# Fitting a nanobody to the strand edge and helices of RelE

The bacterial mRNA interferase RelE presents an awkward mix of chemistry. At this site, an exposed strand edge lies beside a helical surface where hydrophobic side chains mingle with lysines and arginines. A binder has to cover the nonpolar groups without leaving buried charges or backbone groups unpaired. All structures and outcomes here are computed, and none comes from an experiment.

Target sequence: MSWDVKYLPEALEDLRKQDGSQKILIRKAIQKVCKNPLPENEGGYGKLLGNKNSTNLSGFLKIKLRGAGLRIVYQLIRHNDNMLIVVIGAREDDEVYEAAQKRITKHDL

Starting nanobody: QVQLQESGGGLVQAGGSLRLSCAVSGSDITIQLMDWYRQAPGKQRELVASLAIDGSTTYADSVKGRFTITRDNAKNTVYLQMNSLKPEDTAVYYCHALIAPRSSRLFITQYWGQGTQVTVSS

This is the structural model for those sequences.
Amino acid sequence: MSWDVKYLPEALEDLRKQDGSQKILIRKAIQKVCKNPLPENEGGYGKLLGNKNSTNLSGFLKIKLRGAGLRIVYQLIRHNDNMLIVVIGAREDDEVYEAAQKRITKHDL
Amino acid sequence: QVQLQESGGGLVQAGGSLRLSCAVSGSDITIQLMDWYRQAPGKQRELVASLAIDGSTTYADSVKGRFTITRDNAKNTVYLQMNSLKPEDTAVYYCHALIAPRSSRLFITQYWGQGTQVTVSS
């Protein structure tokens, strides 16, 4: 059973800024992962994130789009089987993870 | 409650046309993105066409030039005009939307319709 997908407003804006081919890849990846967005060690597609010097993303997960150079950061809301998309961005310079931390704080996630 | 209802599917000969409709019910909502997906038997569901609130569109390569997505904002209805249909277009077509609720405390939520069958015979 697929999990419901929700977006932060900022994450939807991230999607809108992508060109058409990137939008298709991102949408396809989300629809694939939402079928089992649990962490890999629980049998799902999600890659766990952790603490780094400037960010604390423990409890959050990512999807890698290697061919597109993109990352999607999301949170599981397990009691409702919801997959909350937090950031969609390029992998360069860890900007996607810094944006995730800011949005997590802003929305009290 | 937000609900999406598709209509307009059916059986059509190759080379023919169909127009699908998706009506979105609900009050106090802002529709951020409306899409058509399709799923053929034994295949994964795939994006066919997308129409954003700013009017921009995205089409799968397999349907470019044959399919057109449009919206009637007054009716909260999205359409998929499908021309030059091929047997490979046979699928269940699903309406999908990303909808922002009235309250800023709620996240943008995706919604799916139940699907409408399109069958293209040779």

Numbering is sequential along each chain, without an antibody scheme. Target residues are marked as RelE's, and the others belong to the nanobody. At the outset, CDR3 pairs with the strand at RelE's Val5 and Tyr7, while Asp35, Tyr37 and His96 converge on RelE's Arg27. Each variant is built on the incumbent, the best design so far, and compared with it.

## Around the basic helical face

I31V/A52E alters a CDR1 and a CDR2 residue, neither in steady contact with the target. The modelled interface improves, and this variant becomes the incumbent. Glu52 forms salt bridges with RelE's Arg16 and Lys23, while Val31 stays out of contact. Around RelE's Arg27, Leu33, Leu47 and Ser50 make new contacts and His96 loses its hydrogen bond. A carboxylate between two positive charges is the likely benefit, though the changes are not tested apart.

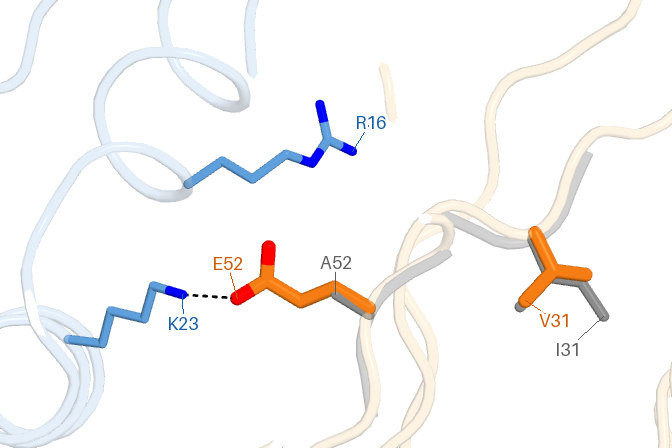
A52E and I31V with RelE's Arg16 and Lys23, showing old side chains in gray, new ones in orange and target residues in blue. Only one of the repeated predictions is pictured each time, with dashes for its possible hydrogen bonds; some don't hold up in repeat predictions, and the text doesn't count them.

Q32E puts a charge on a CDR1 glutamine that packs on RelE's Leu12 and hydrogen-bonds to its Arg16. The modelled interface holds level, so the incumbent stays. Glu32 keeps the packing and makes a salt bridge and a backbone hydrogen bond to the arginine, which, already paired with Glu52, may gain little from another acid.

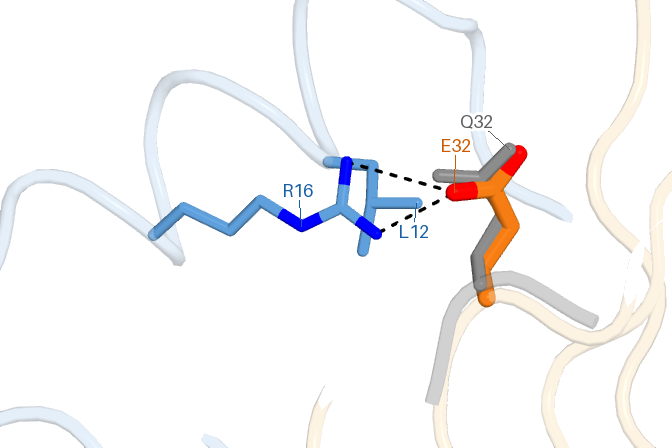
Q32E with RelE's Leu12 and Arg16.

## The strand edge and its flanks

F107S/T109I changes two CDR3 residues. Phe107 rests on RelE's Lys6, Leu8 and Leu84, and Thr109 hydrogen-bonds to the same lysine. The pair is expected to hurt and is dropped. Both new residues pack on that lysine, but the leucine contacts and the hydrogen bond are gone. Either loss could matter, since serine cannot cover a hydrophobic patch and isoleucine has no polar tip.

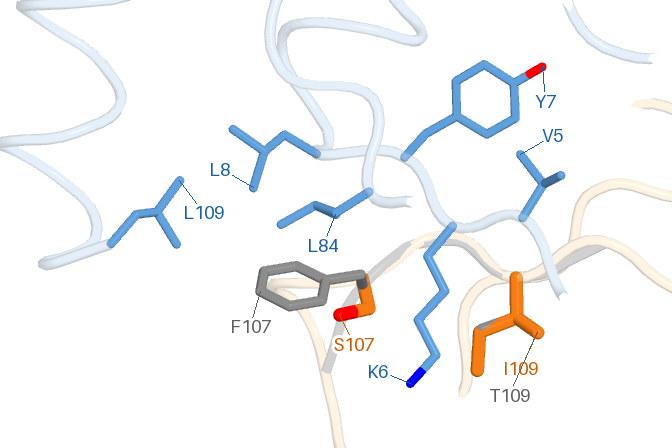
F107S and T109I with RelE's Val5, Lys6, Tyr7, Leu8, Leu84 and Leu109.

T58I/Q110Y involves both sides of the site. Thr58 in CDR2 lies against RelE's Gly20 and Ile24. Gln110 in CDR3 packs on RelE's Val5, pairs with its backbone and hydrogen-bonds to RelE's Gln31. The modelled interface deteriorates sharply, and the variant is discarded. No reliable binding pose emerges, so there are no contacts to explain the result or apportion blame.

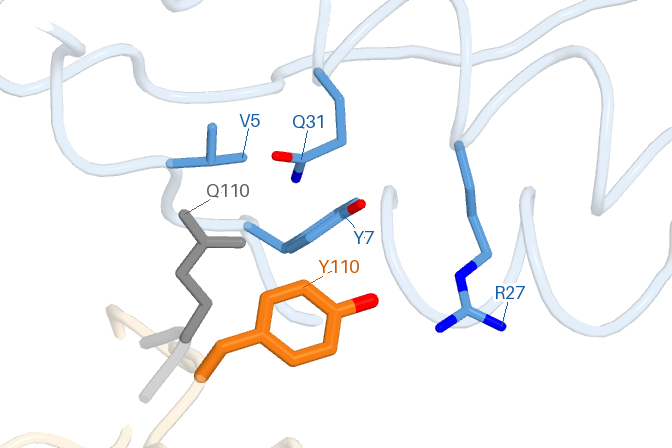
Q110Y with RelE's Val5, Tyr7, Arg27 and Gln31.

In Q32I/S56G, the glutamine touching RelE's Leu12 and Arg16 becomes nonpolar, and a CDR2 serine that grazes RelE's Lys23 loses its side chain. This is expected to reduce affinity greatly, and neither change is kept. Ile32 retains the leucine contact but cannot hydrogen-bond to the arginine, and Gly56 makes no steady contact. Lost polarity may contribute, as may a looser CDR2.

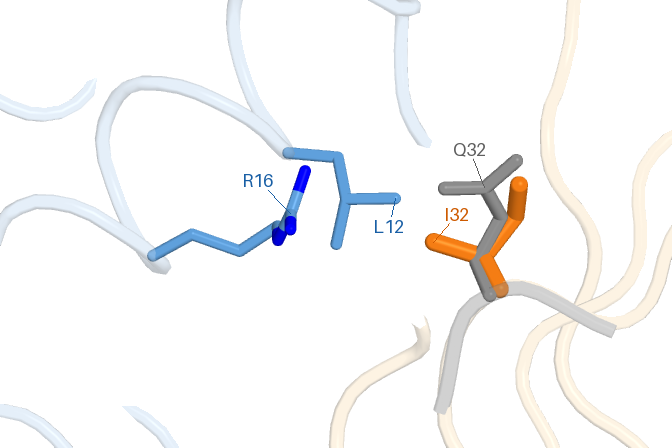
Q32I with RelE's Leu12 and Arg16.

T58R, on its own, replaces the threonine lying on RelE's Gly20 and Ile24. The change is expected to hurt, leaving the incumbent in place. Arg58 still meets the glycine but loses the isoleucine. A long cation probably fits poorly on this close helical surface, particularly with RelE's Lys23 nearby.

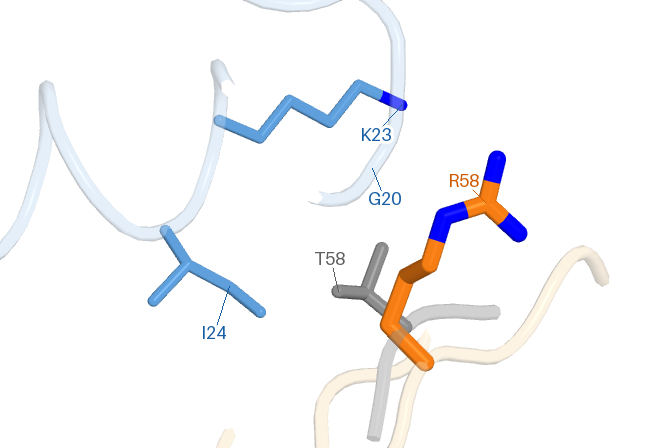
T58R with RelE's Gly20, Lys23 and Ile24.

## The CDR3 loop and neighbouring polar contacts

R105P/L106G changes two CDR3 residues that have no steady target contact. The pair is expected to enhance affinity and is carried forward in a new incumbent. Pro105 stays clear, and Gly106 only brushes RelE's Pro9. Elsewhere, Gln32 adds a backbone hydrogen bond to RelE's Arg16 and Leu47 leaves RelE's Arg27. These contacts explain little. Proline and glycine may favor a turn that presents the following strand, or removing a positive charge may help near a basic target.

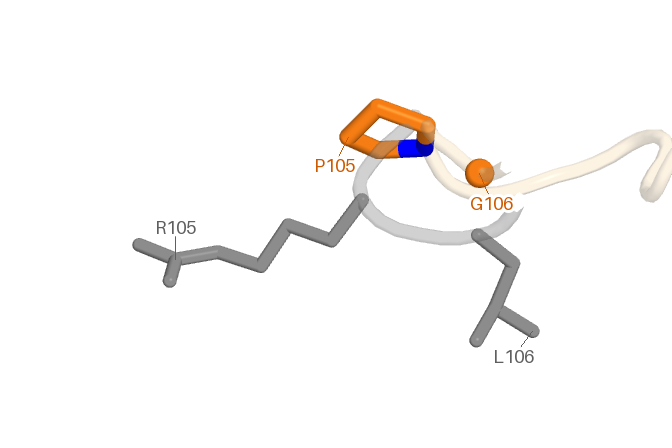
L106G and R105P, with no target residue close enough to be drawn.

L98F/G106V enlarges both Leu98, which packs on RelE's Tyr7, and the glycine beside RelE's Pro9. The modelled interface deteriorates badly, and the incumbent stands. Phe98 reaches RelE's Leu12 as well as the tyrosine, and Val106 skims several residues. However, Gln32 loses its hydrogen bonds to RelE's Arg16, and Leu33 comes off RelE's Arg27. The ring may crowd its neighbours, or valine may strain the loop.

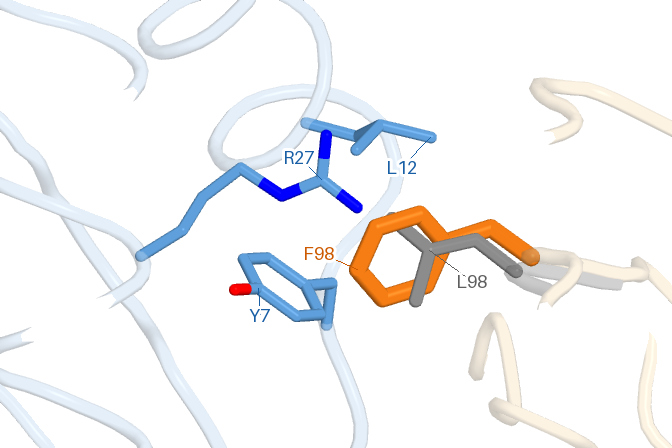
L98F with RelE's Tyr7, Leu12 and Arg27.

Q32E/T109N combines polar changes at the glutamine on RelE's Leu12 and Arg16 and the threonine bonded to RelE's Lys6. It is expected neither to help nor to hurt, and is not adopted. Glu32 makes a salt bridge with the arginine and Asn109 preserves the bond to the lysine, so both seem to do their predecessors' jobs.

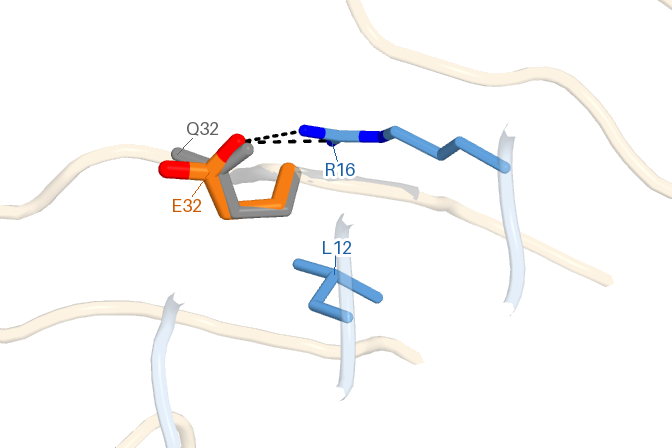
Q32E with RelE's Leu12 and Arg16.

Q32E then comes alone, at a glutamine that packs on RelE's Leu12 and now bonds to its Arg16 through both backbone and side chain. Predicted affinity is about the same, and Gln32 stays. The packing survives and a salt bridge replaces the hydrogen bonds, apparently an even trade.

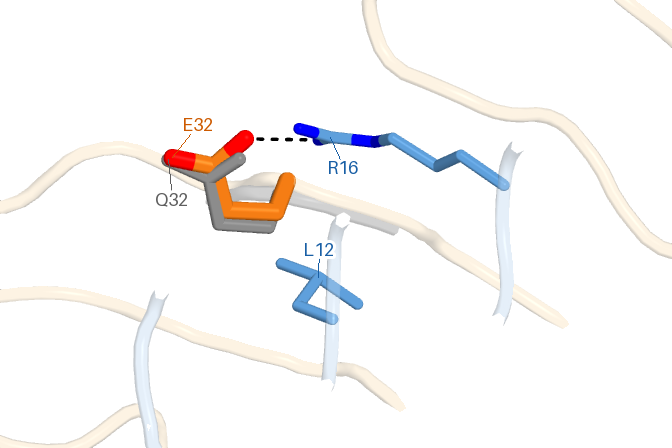
Q32E with RelE's Leu12 and Arg16.

T109N alone swaps the hydroxyl that bonds to RelE's Lys6 for an amide. The modelled interface comes out much as before, and Thr109 is retained. Asparagine keeps the bond, suggesting that either small polar group serves. Gln110 loses its hydrogen bonds to RelE's Val5 and Gln31 at no evident cost, so these may be individually dispensable.

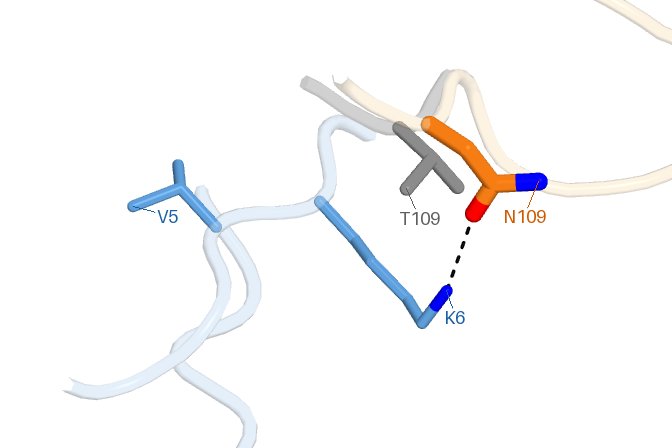
T109N with RelE's Val5 and Lys6.

F107Y/Q110M adds a hydroxyl to the ring on RelE's Lys6, Leu8 and Leu84, and replaces the glutamine that touches RelE's Val5 and Gln31. A large reduction in affinity is expected, so the variant is set aside. Tyr107 keeps the same partners, and Met110 loses only the bond to RelE's Gln31. That loss seems too small to explain the result. An unpaired hydroxyl among leucines is another possible cost.

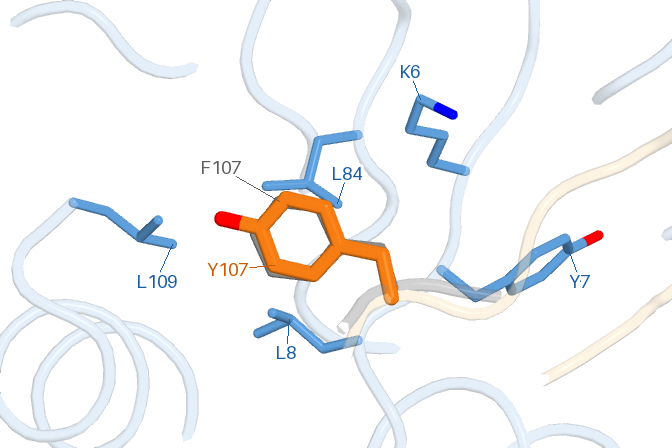
F107Y with RelE's Lys6, Tyr7, Leu8, Leu84 and Leu109.

## The middle of the site

L33Q/S50L exchanges polarity between Leu33 in CDR1, which packs on RelE's Arg27, and Ser50 in CDR2, which now only grazes it. The modelled interface neither improves nor deteriorates, and the incumbent is unchanged. Gln33 lightly touches RelE's Leu12 and Arg27, Leu50 packs on RelE's Lys23, and Ile108 loses its packing on RelE's Tyr7. Gains and losses may cancel.

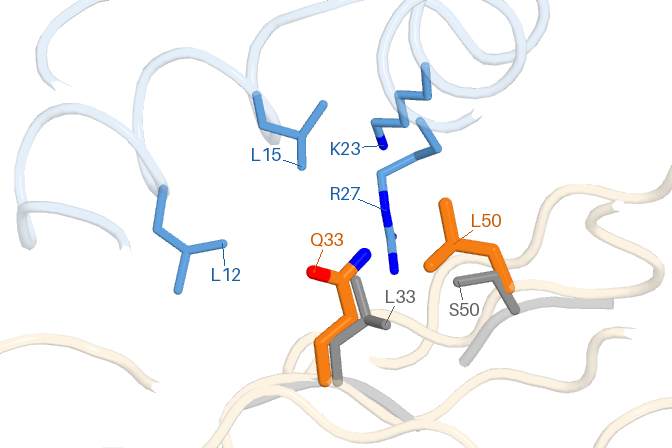
L33Q and S50L with RelE's Leu12, Leu15, Lys23 and Arg27.

Y59L/L98A shrinks a CDR2 tyrosine at the fringe of RelE's Ile24 and the leucine on RelE's Tyr7. Together they are expected to hurt severely and are rejected. Leu59 keeps the faint contact, but Ala98 no longer reaches the target, and contacts made by Gln32, Leu33 and Gln110 also lapse. A cavity beside RelE's Tyr7 is plausible, although Tyr59 may also support the nanobody's fold.

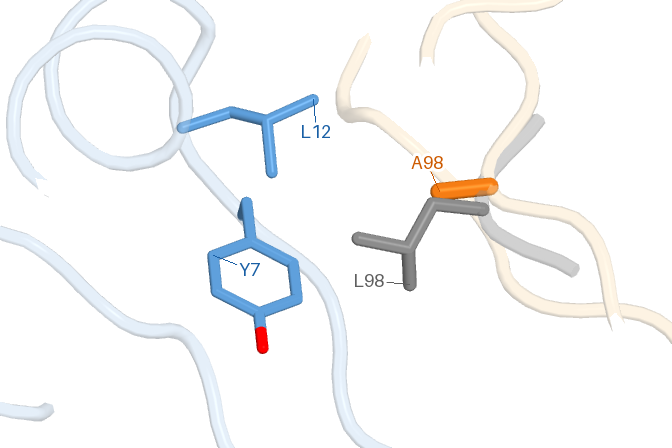
L98A with RelE's Tyr7 and Leu12.

I108M changes a single CDR3 residue, one that pairs with the backbone of RelE's Tyr7 and packs on its Tyr7, Pro9 and Leu12. The modelled interface deteriorates steeply, so Ile108 stays. Methionine keeps the backbone bond but packs only on the proline, and Leu33 slips off RelE's Arg27. Isoleucine's compact, branched shape probably fills this corner in a way a flexible chain cannot.

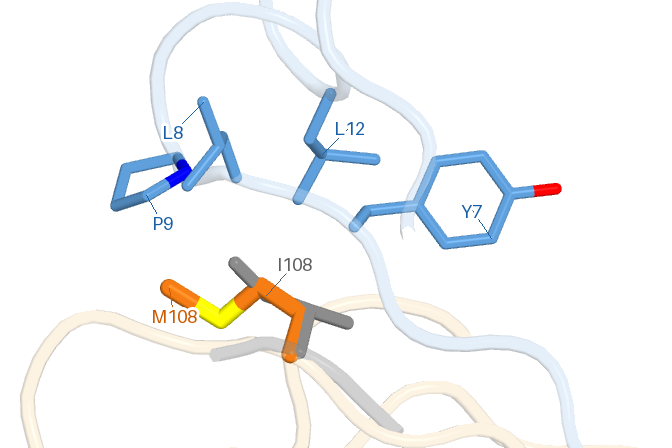
I108M with RelE's Tyr7, Leu8, Pro9 and Leu12.

G106R/I108W puts large side chains at the glycine near RelE's Pro9 and at that same isoleucine on RelE's Tyr7, Pro9 and Leu12. Expected affinity falls a long way, and both changes are dropped. Trp108 keeps the backbone bond but packs only on the proline and leucine, while Arg106 bonds to the backbone of RelE's His107. Asp54 gains a salt bridge to RelE's Arg16, as Gln32 and Tyr37 lose hydrogen bonds. Packing on RelE's Tyr7 is again missing, though the arginine may share the blame.

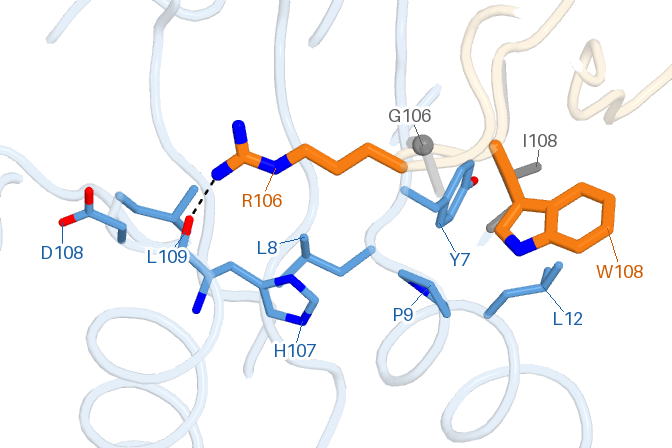
I108W and G106R with RelE's Tyr7, Leu8, Pro9, Leu12, His107, Asp108 and Leu109.

L33I moves the branch point of the leucine that packs on RelE's Arg27. The modelled interface improves, making this the incumbent. Ile33 lightly touches RelE's Leu12, Leu15, Arg16 and Arg27. Asp54 forms a salt bridge with RelE's Arg16, while Gln32 and Tyr37 give up their hydrogen bonds to RelE's Arg16 and Arg27, respectively. The benefit belongs to this one change and probably reflects a subtle reseating against the helices.

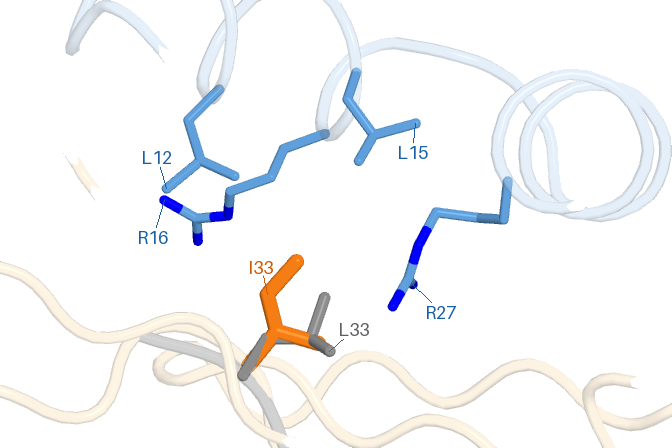
L33I with RelE's Leu12, Leu15, Arg16 and Arg27.

D35E/I53F lengthens the CDR1 acid paired with RelE's Arg27 and enlarges a CDR2 residue that skims RelE's Arg16. This is expected to reduce affinity substantially, and the incumbent holds. Glu35 keeps the salt bridge and adds packing, while Phe53 remains peripheral. Yet Glu52 and Asp54 both lose their salt bridges to RelE's Arg16, and Ile108 stops packing on RelE's Tyr7. Either larger side chain could be displacing these contacts.

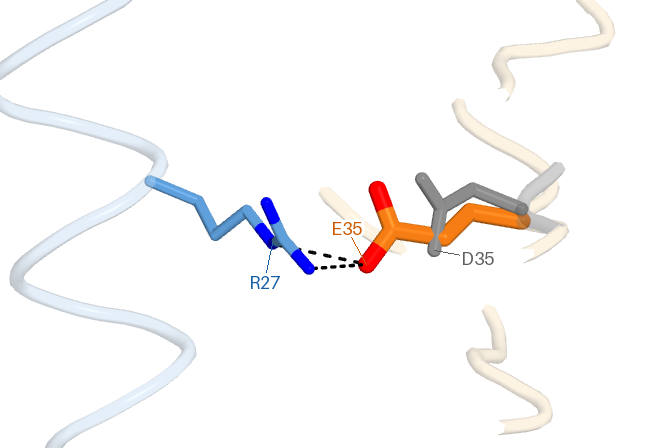
D35E with RelE's Arg27.

## The assembled interface

The best design carries I31V/L33I/A52E/R105P/L106G. Its modelled interface is much improved over the start and is predicted with confidence.

Final nanobody: QVQLQESGGGLVQAGGSLRLSCAVSGSDITVQIMDWYRQAPGKQRELVASLEIDGSTTYADSVKGRFTITRDNAKNTVYLQMNSLKPEDTAVYYCHALIAPRSSPGFITQYWGQGTQVTVSS

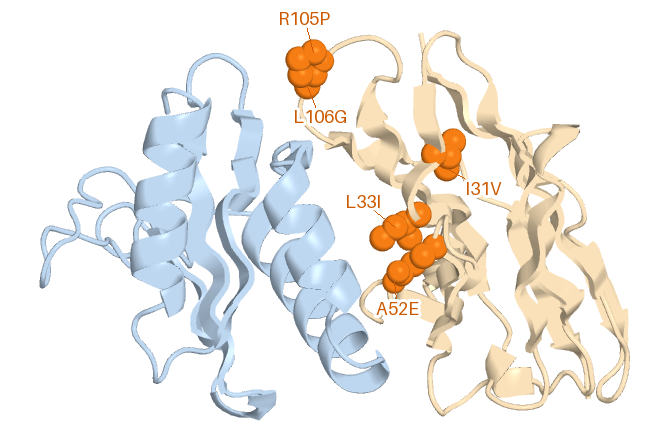
The whole final complex, with RelE in pale blue, the nanobody in pale orange and side chains that differ from the start as orange spheres.

Along the strand edge, the predictions favor backbone pairing from positions 108 and 110, supported by closely fitted hydrophobic side chains. Ile108 covers RelE's Tyr7, Pro9 and Leu12, Leu98 meets the same tyrosine, and Phe107 covers RelE's Lys6, Leu8 and Leu84. The case for Ile108 is the most direct, since Leu98, Phe107 and Gln110 are changed only in pairs. Position 109 accepts threonine or asparagine as a partner for RelE's Lys6, and proline and glycine suit the loop at 105 and 106.

On the helices, the predictions favor well-placed acids: Glu52 for RelE's Arg16 and Lys23, Asp54 for its Arg16, and Asp35 for its Arg27. Position 32 takes glutamine or glutamate equally well, position 33 prefers isoleucine to leucine, and compact Thr58 suits RelE's Gly20 and Ile24. They argue against arginine at 58, methionine at 108 and, more tentatively, resizing the other hydrophobic anchors or adding bulk at 106 or around the salt bridges.